User: The target is an inhibitor of cysteine peptidase: MQNKPRVITEADQGKEIKLRLGETFTIQLAANPTTGYSWYLLTGPAPWTPVSRKYVTDPHKPNLTGVGGKETFTFKAESVGGGFLRLLYLRGFEEKINTDKAFQVRIVVQK
The starting binder is a nanobody: QVQLQESGGGLVQPGGSLRLSCAASGTSNMSYFMGWYRQAPGKERELVASIGYFGDAKYAESVEGRFTISRDNVKNTLYLQMNSLKPEDTAMYYCRDFDSESWGQGTQVTVSS

The predicted pose of the binder on its target:
Amino acid sequence: MQNKPRVITEADQGKEIKLRLGETFTIQLAANPTTGYSWYLLTGPAPWTPVSRKYVTDPHKPNLTGVGGKETFTFKAESVGGGFLRLLYLRGFEEKINTDKAFQVRIVVQK
Amino acid sequence: QVQLQESGGGLVQPGGSLRLSCAASGTSNMSYFMGWYRQAPGKERELVASIGYFGDAKYAESVEGRFTISRDNVKNTLYLQMNSLKPEDTAMYYCRDFDSESWGQGTQVTVSS
């Protein structure tokens, strides 16, 4: 039986998250890519390494379009230390970055 | 603050290819979200391509299928491969780091016979 990865959500905004070296963790954020917006990982270098990104649509009635969902980012804590993990919710072709939707936590990786 | 330096521009005939590079240096690496912009004389600066860490690239309609953005995180370098170049691609090309909001100095691309 594997331990489940730590799950970080919008409820954790601005918090410090302590992890052990080698731990896998996820950040799960609300998203609706039909609007042209997606979450983009901004910051590095970091004591964590991005592993993957996955989007899952929320449950909805048949034939509806424009339904939102969740974007899940998976990371691995690969070195000891601390760093900020920042994501912005952007459309990639806007001249100005819209900062109304941002997510940030401080990740501290310990042996 | 990341510092950005573009290179690889030049004069090329229509249908030709160029590869632009953007080297990042300074006190930190380039961010995980980067882009290329261009500005033709008399026009506003426009986003050409952007790329996130997971290879999620996006392109302006005018360059889709012809340009490819890529990044080398070990070399701390962003690239733009430009194929099938057209006269309307003539512009100063700029690299941008979206986290620091830094711009490079630009590299000129001129497509003419």
């Amino acid at each position: 039986m594997q331990n489940k990865p730590r799950v970080i959500t919008e409820a954790d905004q601005g918090k410090e998250i302590k992890l052990r070296l080698g731990e896998t963790f996820t950040i799960q954020l609300a998203a609706n890519p039909t609007t042209g917006y997606s979450w983009y990982l901004l910051t590095g270098p970091a004591p964590w390494t991005p592993v993957s990104r996955k989007y899952v649509t929320d449950p909805h009635k048949p034939n509806l379009t424009g339904v939102g969902g969740k974007e899940t980012f998976t990371f691995k804590a690969e070195s000891v230390g601390g760093g900020f993990l920042r994501l912005l919710y952007l459309r990639g072709f806007e001249e100005k970055i819209n900062t109304d939707k941002a997510f940030q936590v401080r990740i501290v990786v310990q042996k | 603050q990341v510092q950005l330096q573009e290179s690889g521009g030049g004069l090329v005939q229509p249908g030709g290819s160029l590869r632009l590079s953007c080297a990042a240096s300074g006190t930190s690496n380039m961010s995980y979200f980067m882009g290329w912009y261009r500005q033709a004389p008399g026009k506003e600066r426009e986003l050409v391509a952007s790329i996130g860490y997971f290879g999620d690239a996006k392109y302006a309609e005018s360059v889709e299928g012809r340009f490819t953005i890529s990044r080398d995180n070990v070399k701390n370098t962003l690239y733009l491969q430009m194929n099938s170049l057209k006269p309307e691609d003539t512009a100063m090309y700029y690299c941008r780091d979206f986290d620091s909001e830094s711009w490079g100095q630009g590299t000129q691309v001129t497509v003419s016979s």
Where do they meet?

Expert: Mostly on the target's strands, around Tyr40, Leu42, Pro50, Arg53, Leu90 and Ile97. The binder covers this largely nonpolar patch with Tyr32 and Phe33 in CDR1, Tyr53 and Phe54 in CDR2, and Phe98 in CDR3. Numbering is sequential along each chain, with no antibody scheme. Structures and binding effects alike are computed by a model, not measured.

User: What does Phe33Leu/Phe98Tyr do to the binder?

Expert: Phe33 rests on target Tyr40, Leu42 and Leu90, and Phe98 on target Ile97. The pair is predicted to be harmless but brings no gain, so the start remains the running best. The smaller Leu33 reaches only Tyr40, while Tyr98 keeps a ring against Ile97.

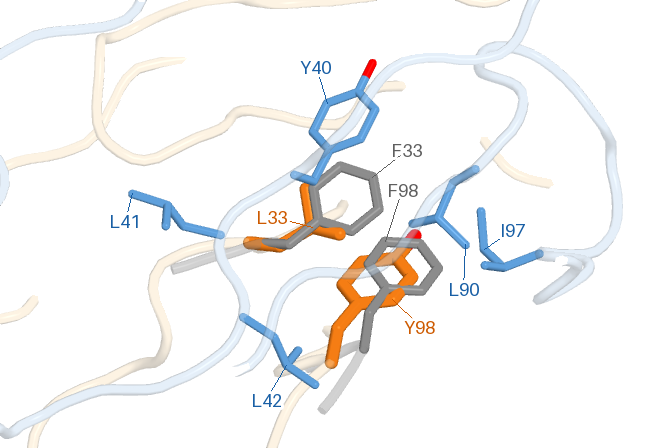
Phe33Leu/Phe98Tyr, with old side chains gray, new ones orange, and target residues including Tyr40, Leu42 and Ile97 blue. Dashes in these pictures mark polar contacts in a single prediction; some don't hold up in repeat predictions, and the text doesn't count them.

User: And Phe33Ile/Asp56Ser/Lys58Ile/Tyr59Thr?

Expert: Besides Phe33, this alters CDR2, where Asp56 forms a salt bridge with target Arg53, Lys58 hydrogen-bonds to target Tyr40, and Tyr59 grazes target Phe93. The variant scores far below the start. It cannot be placed reliably, perhaps because packing and polar links are disturbed together.

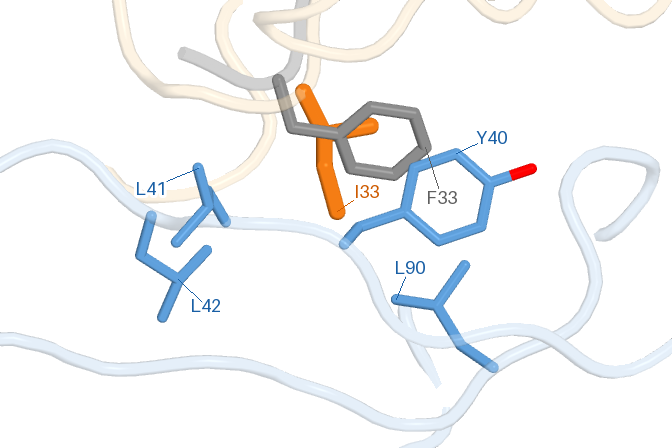
Phe33Ile beside target Tyr40, Leu42 and Leu90.

User: What about Met30Leu/Phe33Leu/Asp56Val/Phe98Tyr?

Expert: This repeats the first pair while replacing Met30, which has no stable contact, and the salt-bridging Asp56. The modelled interface improves, making this the running best. In a shifted pose, Val56 lies against target Tyr40 and Arg53, and Leu33 and Tyr98 both reach target Phe93. Since the first pair alone gains nothing, nonpolar packing by Val56 is a plausible cause, though Met30Leu may contribute.

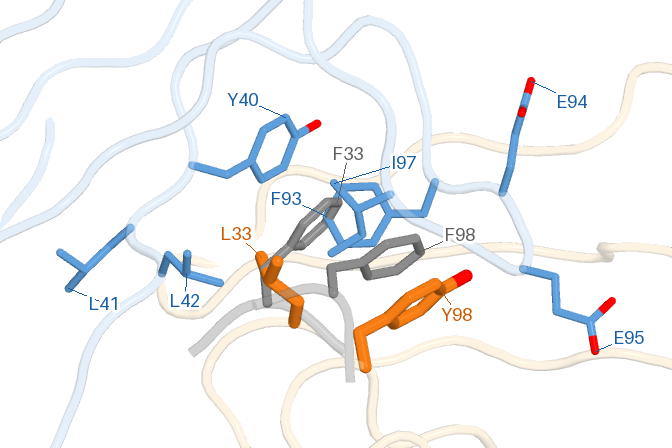
Phe33Leu/Phe98Tyr with target Tyr40, Leu42, Phe93 and Ile97.

User: How does Tyr32Thr/Ile51Met/Tyr53Met fare?

Expert: Tyr32 covers target Leu41, Leu42, Thr43 and Trp48, Ile51 brushes target Phe93, and Tyr53 leans on target Pro50. The edits are predicted to be very harmful. No dependable pose emerges, possibly because threonine and methionine cannot replace the broad aromatic faces.

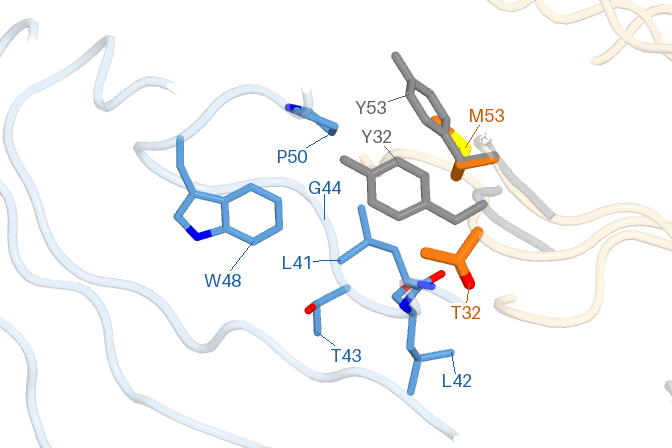
Tyr32Thr/Tyr53Met laid onto the earlier pose, near target Leu42, Trp48 and Pro50.

User: And Leu33Phe/Gly52Tyr/Val56Ser?

Expert: Leu33 and Val56 both press on target Tyr40, which Gly52 just reaches. The modelled interface deteriorates sharply. The binder's placement becomes uncertain; a tyrosine may not fit where glycine sits, but the other edits could also matter.

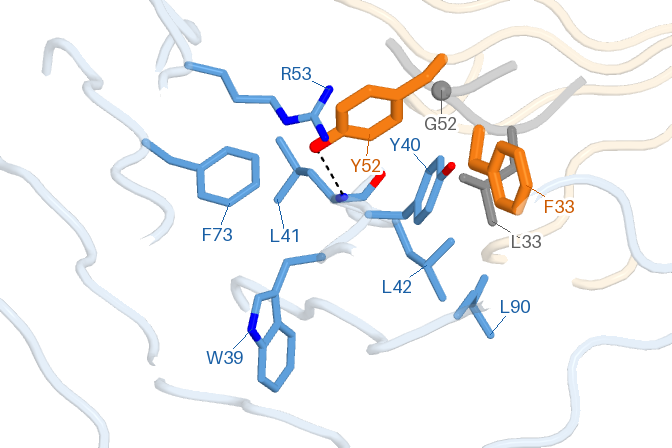
Leu33Phe/Gly52Tyr near target Tyr40, Leu42 and Arg53.

User: What happens with Leu33Val/Ile51Leu/Tyr98Phe?

Expert: Leu33 meets target Tyr40, Leu42 and Phe93, Ile51 skims Phe93, and Tyr98 touches Phe93 and Ile97. This round scores far below the running best. There are no trustworthy contacts to inspect, though the shorter, beta-branched valine may fill leucine's space poorly.

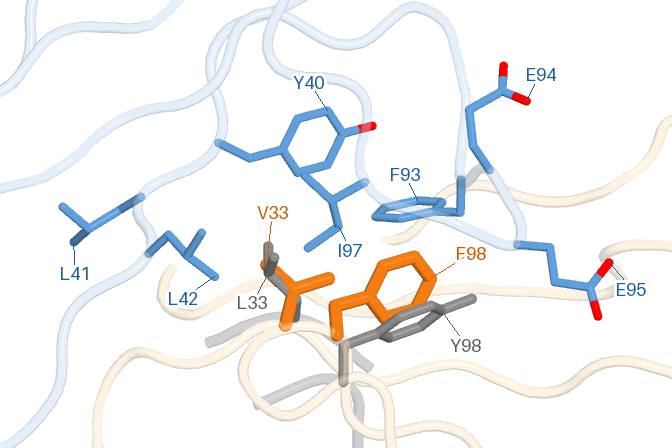
Leu33Val/Tyr98Phe with target Tyr40, Leu42, Phe93 and Ile97.

User: What about Tyr32Glu/Ser50Glu/Lys58His?

Expert: Tyr32 covers the patch around target Leu42, Ser50 touches target Phe93, and Lys58 hydrogen-bonds to the backbone of target Gly36. The combination is predicted to be severely harmful and leaves the pose unresolved. Burying charged glutamates against nonpolar surface is a likely cost.

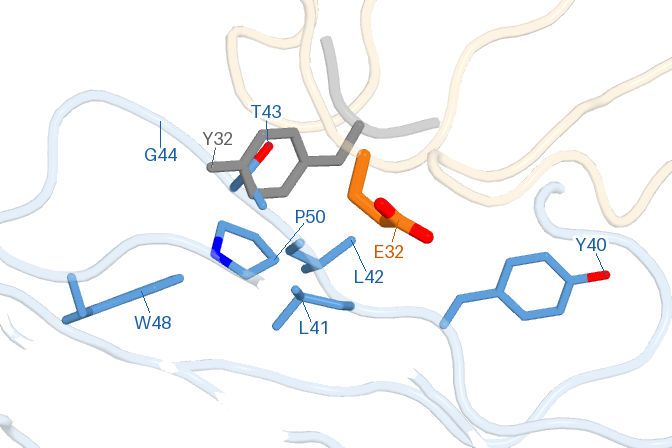
Tyr32Glu beside target Leu41, Leu42, Thr43 and Trp48.

User: And Ile51Glu/Lys58Tyr/Tyr98His?

Expert: Ile51 and Tyr98 border target Phe93, Tyr98 also meets target Ile97, and Lys58 bonds to target Gly36. The variant scores about level with the running best and is not kept. Tyr58 settles on Phe93, while His98 retains Ile97 and hydrogen-bonds to the backbone of target Glu95. Glu51 makes no lasting contact, which may be why its charge is tolerated.

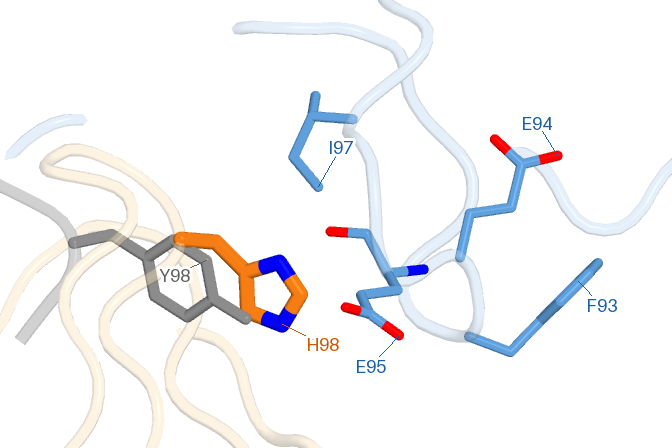
Tyr98His with target Phe93, Glu95 and Ile97.

User: What does Tyr32Phe/Glu101Arg do?

Expert: Tyr32 still spans target Leu41, Leu42, Thr43 and Trp48, while Glu101 in CDR3 has no regular partner. The pair is predicted to be helpful and gives the new running best. Phe32 keeps only Leu42, and Arg101 finds no partner either. Elsewhere, binder Leu33 reaches target Gly92, and binder Ser50 hydrogen-bonds to that glycine's backbone. These contacts do not clearly explain the gain or single out either edit.

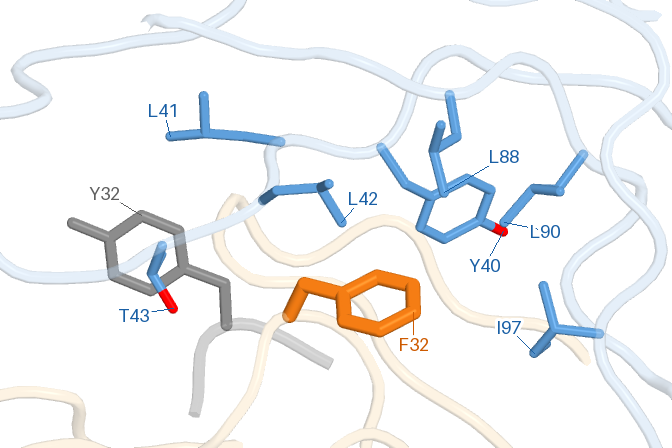
Tyr32Phe near target Leu41, Leu42 and Thr43.

User: And Phe32Tyr/Arg96His?

Expert: Phe32 sits on target Leu42, and Arg96 in CDR3 hydrogen-bonds to the backbone of target Glu95. This scores below the running best. Tyr32 spreads onto target Leu41, Thr43 and Pro50, but the shorter His96 hardly reaches Glu95. Losing arginine's hydrogen bond may outweigh the added packing.

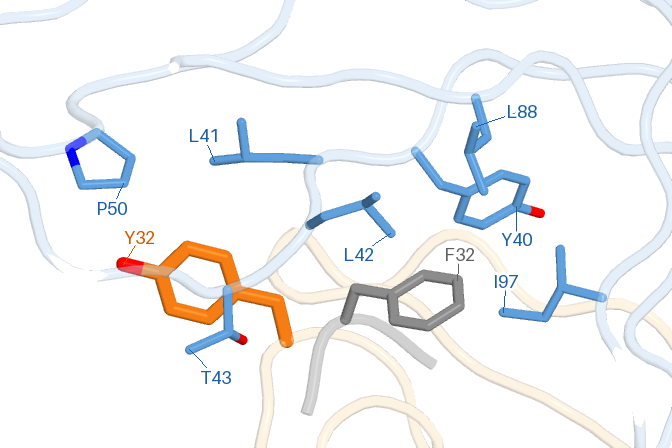
Phe32Tyr with target Leu41, Leu42, Thr43 and Pro50.

User: How about Asn29Ser/Leu30Ser/Phe32Tyr/Val56Asp?

Expert: Asn29 has no stable contact, Leu30 grazes target Thr43, Phe32 meets target Leu42, and Val56 spans target Tyr40 and Arg53. The modelled interface deteriorates greatly. The pose shifts, Tyr32 spreads out, and the serines make little contact. Asp56 regains the Arg53 salt bridge but loses Tyr40, hinting that packing matters more than charge here.

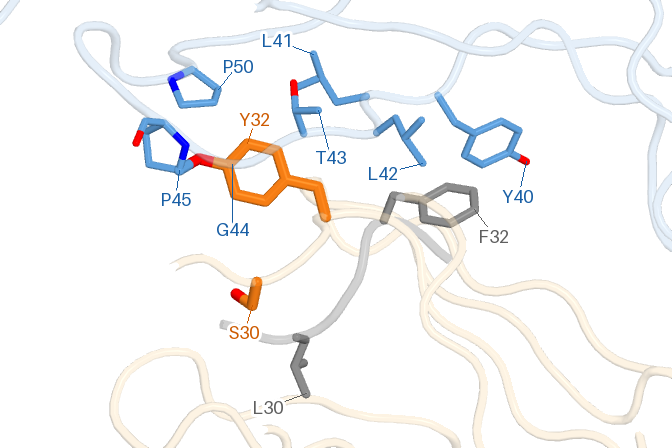
Leu30Ser/Phe32Tyr near target Leu42, Thr43, Gly44 and Pro45.

User: What happens with Leu30Ala/Ser50Phe/Tyr59Asn?

Expert: Leu30 and Tyr59 only brush target Thr43 and Phe93, respectively, and Ser50 bonds to the backbone of target Gly92. The variant scores above the running best and replaces it. The binder shifts, with Phe50 nestling among target Tyr40, Leu90, Arg91 and Ile97, and binder Phe32 gaining target Leu41, Thr43 and Trp48. Ala30 and Asn59 make no lasting contact, so the ring filling a nonpolar space is the likeliest reason, although it is not tested alone.

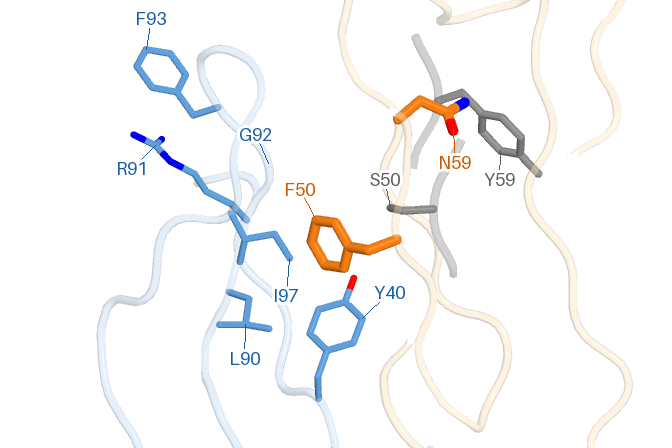
Ser50Phe/Tyr59Asn with target Tyr40, Leu90, Arg91 and Ile97.

User: And Leu33Phe/Tyr53Asp/Ala57Asp/Lys58Arg?

Expert: Leu33, Lys58 and, faintly, Ala57 touch target Tyr40. Lys58 also hydrogen-bonds to target Gly36 and Ser38, and Tyr53 covers target Pro50. The edits are predicted to be very harmful, with no credible pose. Acids beside nonpolar surface, or crowding around Tyr40, could be responsible.

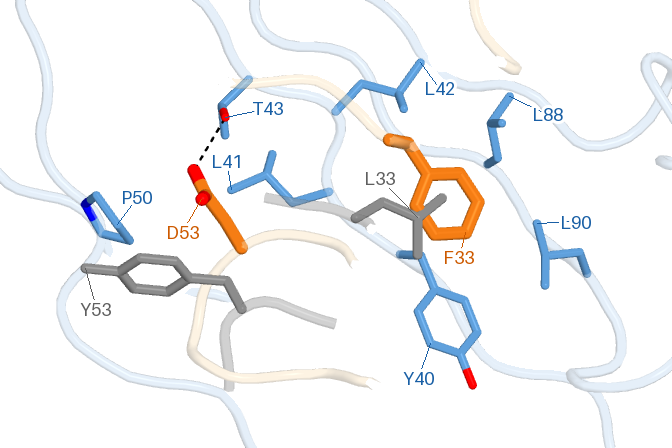
Leu33Phe/Tyr53Asp near target Tyr40, Leu42, Pro50 and Leu90.

User: What about Phe50Ser/Gly52Ala?

Expert: Phe50 contacts target Tyr40, Leu90, Arg91 and Ile97, and Gly52 skims Tyr40. This round scores far below the running best, and the pose is unresolved. Removing the ring probably costs packing, but earlier designs hold a pose with Ser50, so alanine's added methyl group is also suspect.

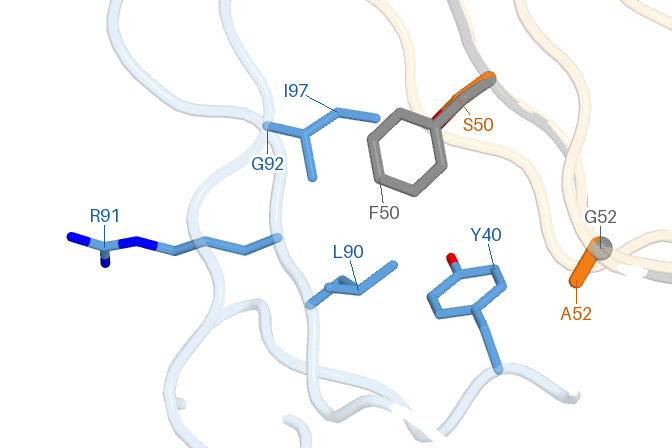
Phe50Ser/Gly52Ala laid onto the earlier pose, beside target Tyr40, Leu90 and Ile97.

User: How does Ala30Ser/Phe54Tyr fare?

Expert: Ala30 has no regular partner, while Phe54 lies along target Pro50 through Arg53 and against target Phe73. The modelled interface deteriorates. Tyr54 hydrogen-bonds to the backbone of target Ser52 but leaves Pro50 and Val51, and binder Lys58 loses target Ser38 and Tyr40. Since Ser30 stays unengaged, the likelier cause is the new hydroxyl displacing the ring.

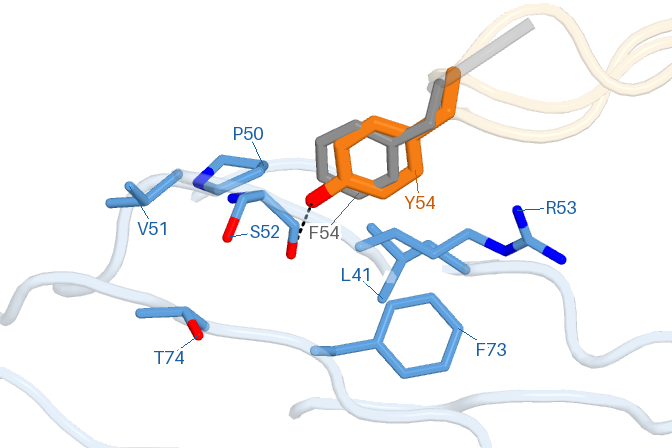
Phe54Tyr with target Pro50, Val51, Ser52, Arg53 and Phe73.

User: And Asn29Gln/Phe32Tyr?

Expert: Asn29 lacks a stable contact, and Phe32 covers target Leu41, Leu42, Thr43, Trp48 and Pro50. The pair is predicted to be harmless, with no gain, so the running best stands. Tyr32 keeps those contacts and adds target Gly44, while Gln29 reaches target Pro45. Either ring seems to fit in this setting.

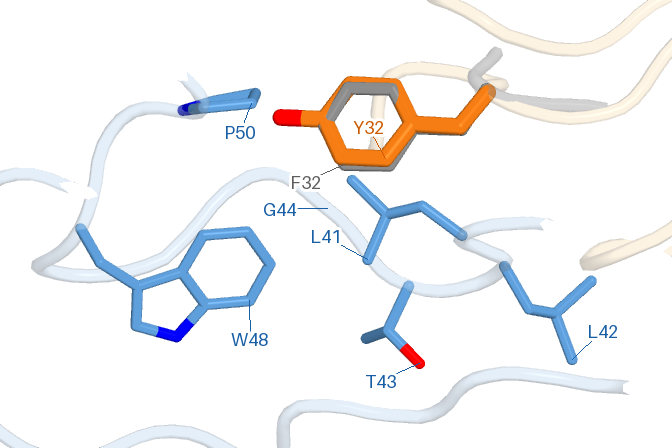
Phe32Tyr beside target Leu42, Gly44, Trp48 and Pro50.

User: What does Asn29Ile/Phe32Tyr/Tyr53Arg do?

Expert: It changes the same CDR1 residues, plus Tyr53, which rests on target Pro50. The variant scores far below the running best and cannot be placed reliably. Because Tyr32 is tolerated in the previous round, suspicion falls on trading the ring over Pro50 for a flexible, charged chain, though Ile29 may contribute.

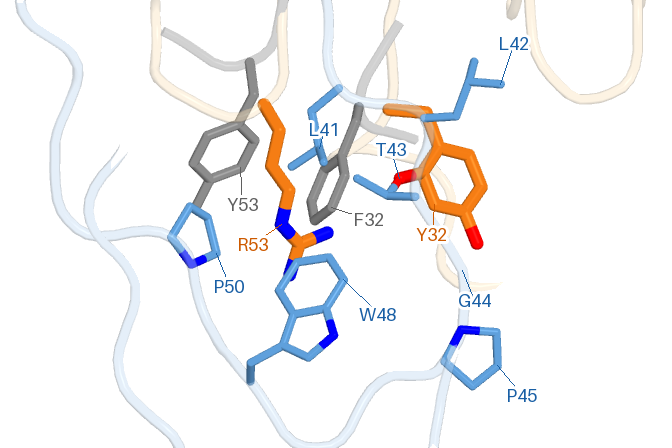
Phe32Tyr/Tyr53Arg near target Leu42, Trp48 and Pro50.

User: Which design is best overall?

Expert: The one carrying Met30Ala/Tyr32Phe/Phe33Leu/Ser50Phe/Asp56Val/Tyr59Asn/Phe98Tyr/Glu101Arg. It scores far above the start, and its interface is predicted with confidence.
Its sequence is: QVQLQESGGGLVQPGGSLRLSCAASGTSNASFLMGWYRQAPGKERELVAFIGYFGVAKNAESVEGRFTISRDNVKNTLYLQMNSLKPEDTAMYYCRDYDSRSWGQGTQVTVSS

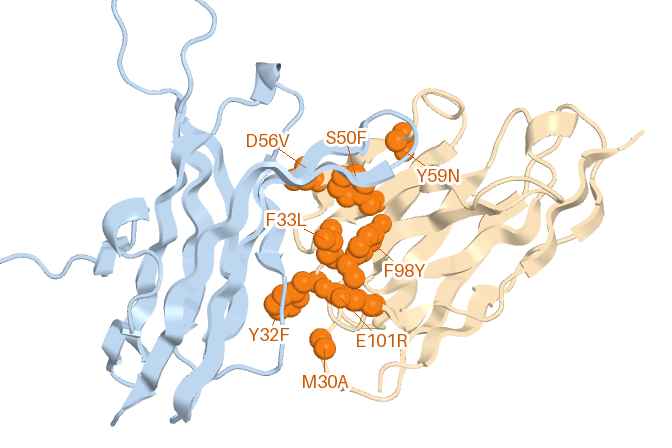
The final complex, with the target pale blue, the binder pale orange, and side chains that differ from the start as orange spheres.

User: What does this target want from a binder?

Expert: The predictions favor well-fitted nonpolar packing across its strands. That means aromatic rings at binder position 32, over target Leu42 and Trp48; at 50, among target Tyr40, Leu90 and Ile97; and at 53 and 54, around target Pro50, with phenylalanine apparently preferred at 54. Binder Leu33 and Val56 complete the packing around target Tyr40, and the salt bridge from position 56 looks dispensable. Binder Lys58 adds hydrogen bonds and Tyr98 covers target Ile97, though both positions tolerate some change.

The predictions disfavor variants that strip those rings, put acids at binder positions 32, 50 or 53, place beta-branched residues at 33, or enlarge Gly52. These warnings come from combined edits, so each is an inference. Overall, the predictions favor keeping the aromatic faces on the target and charge away from its nonpolar patch.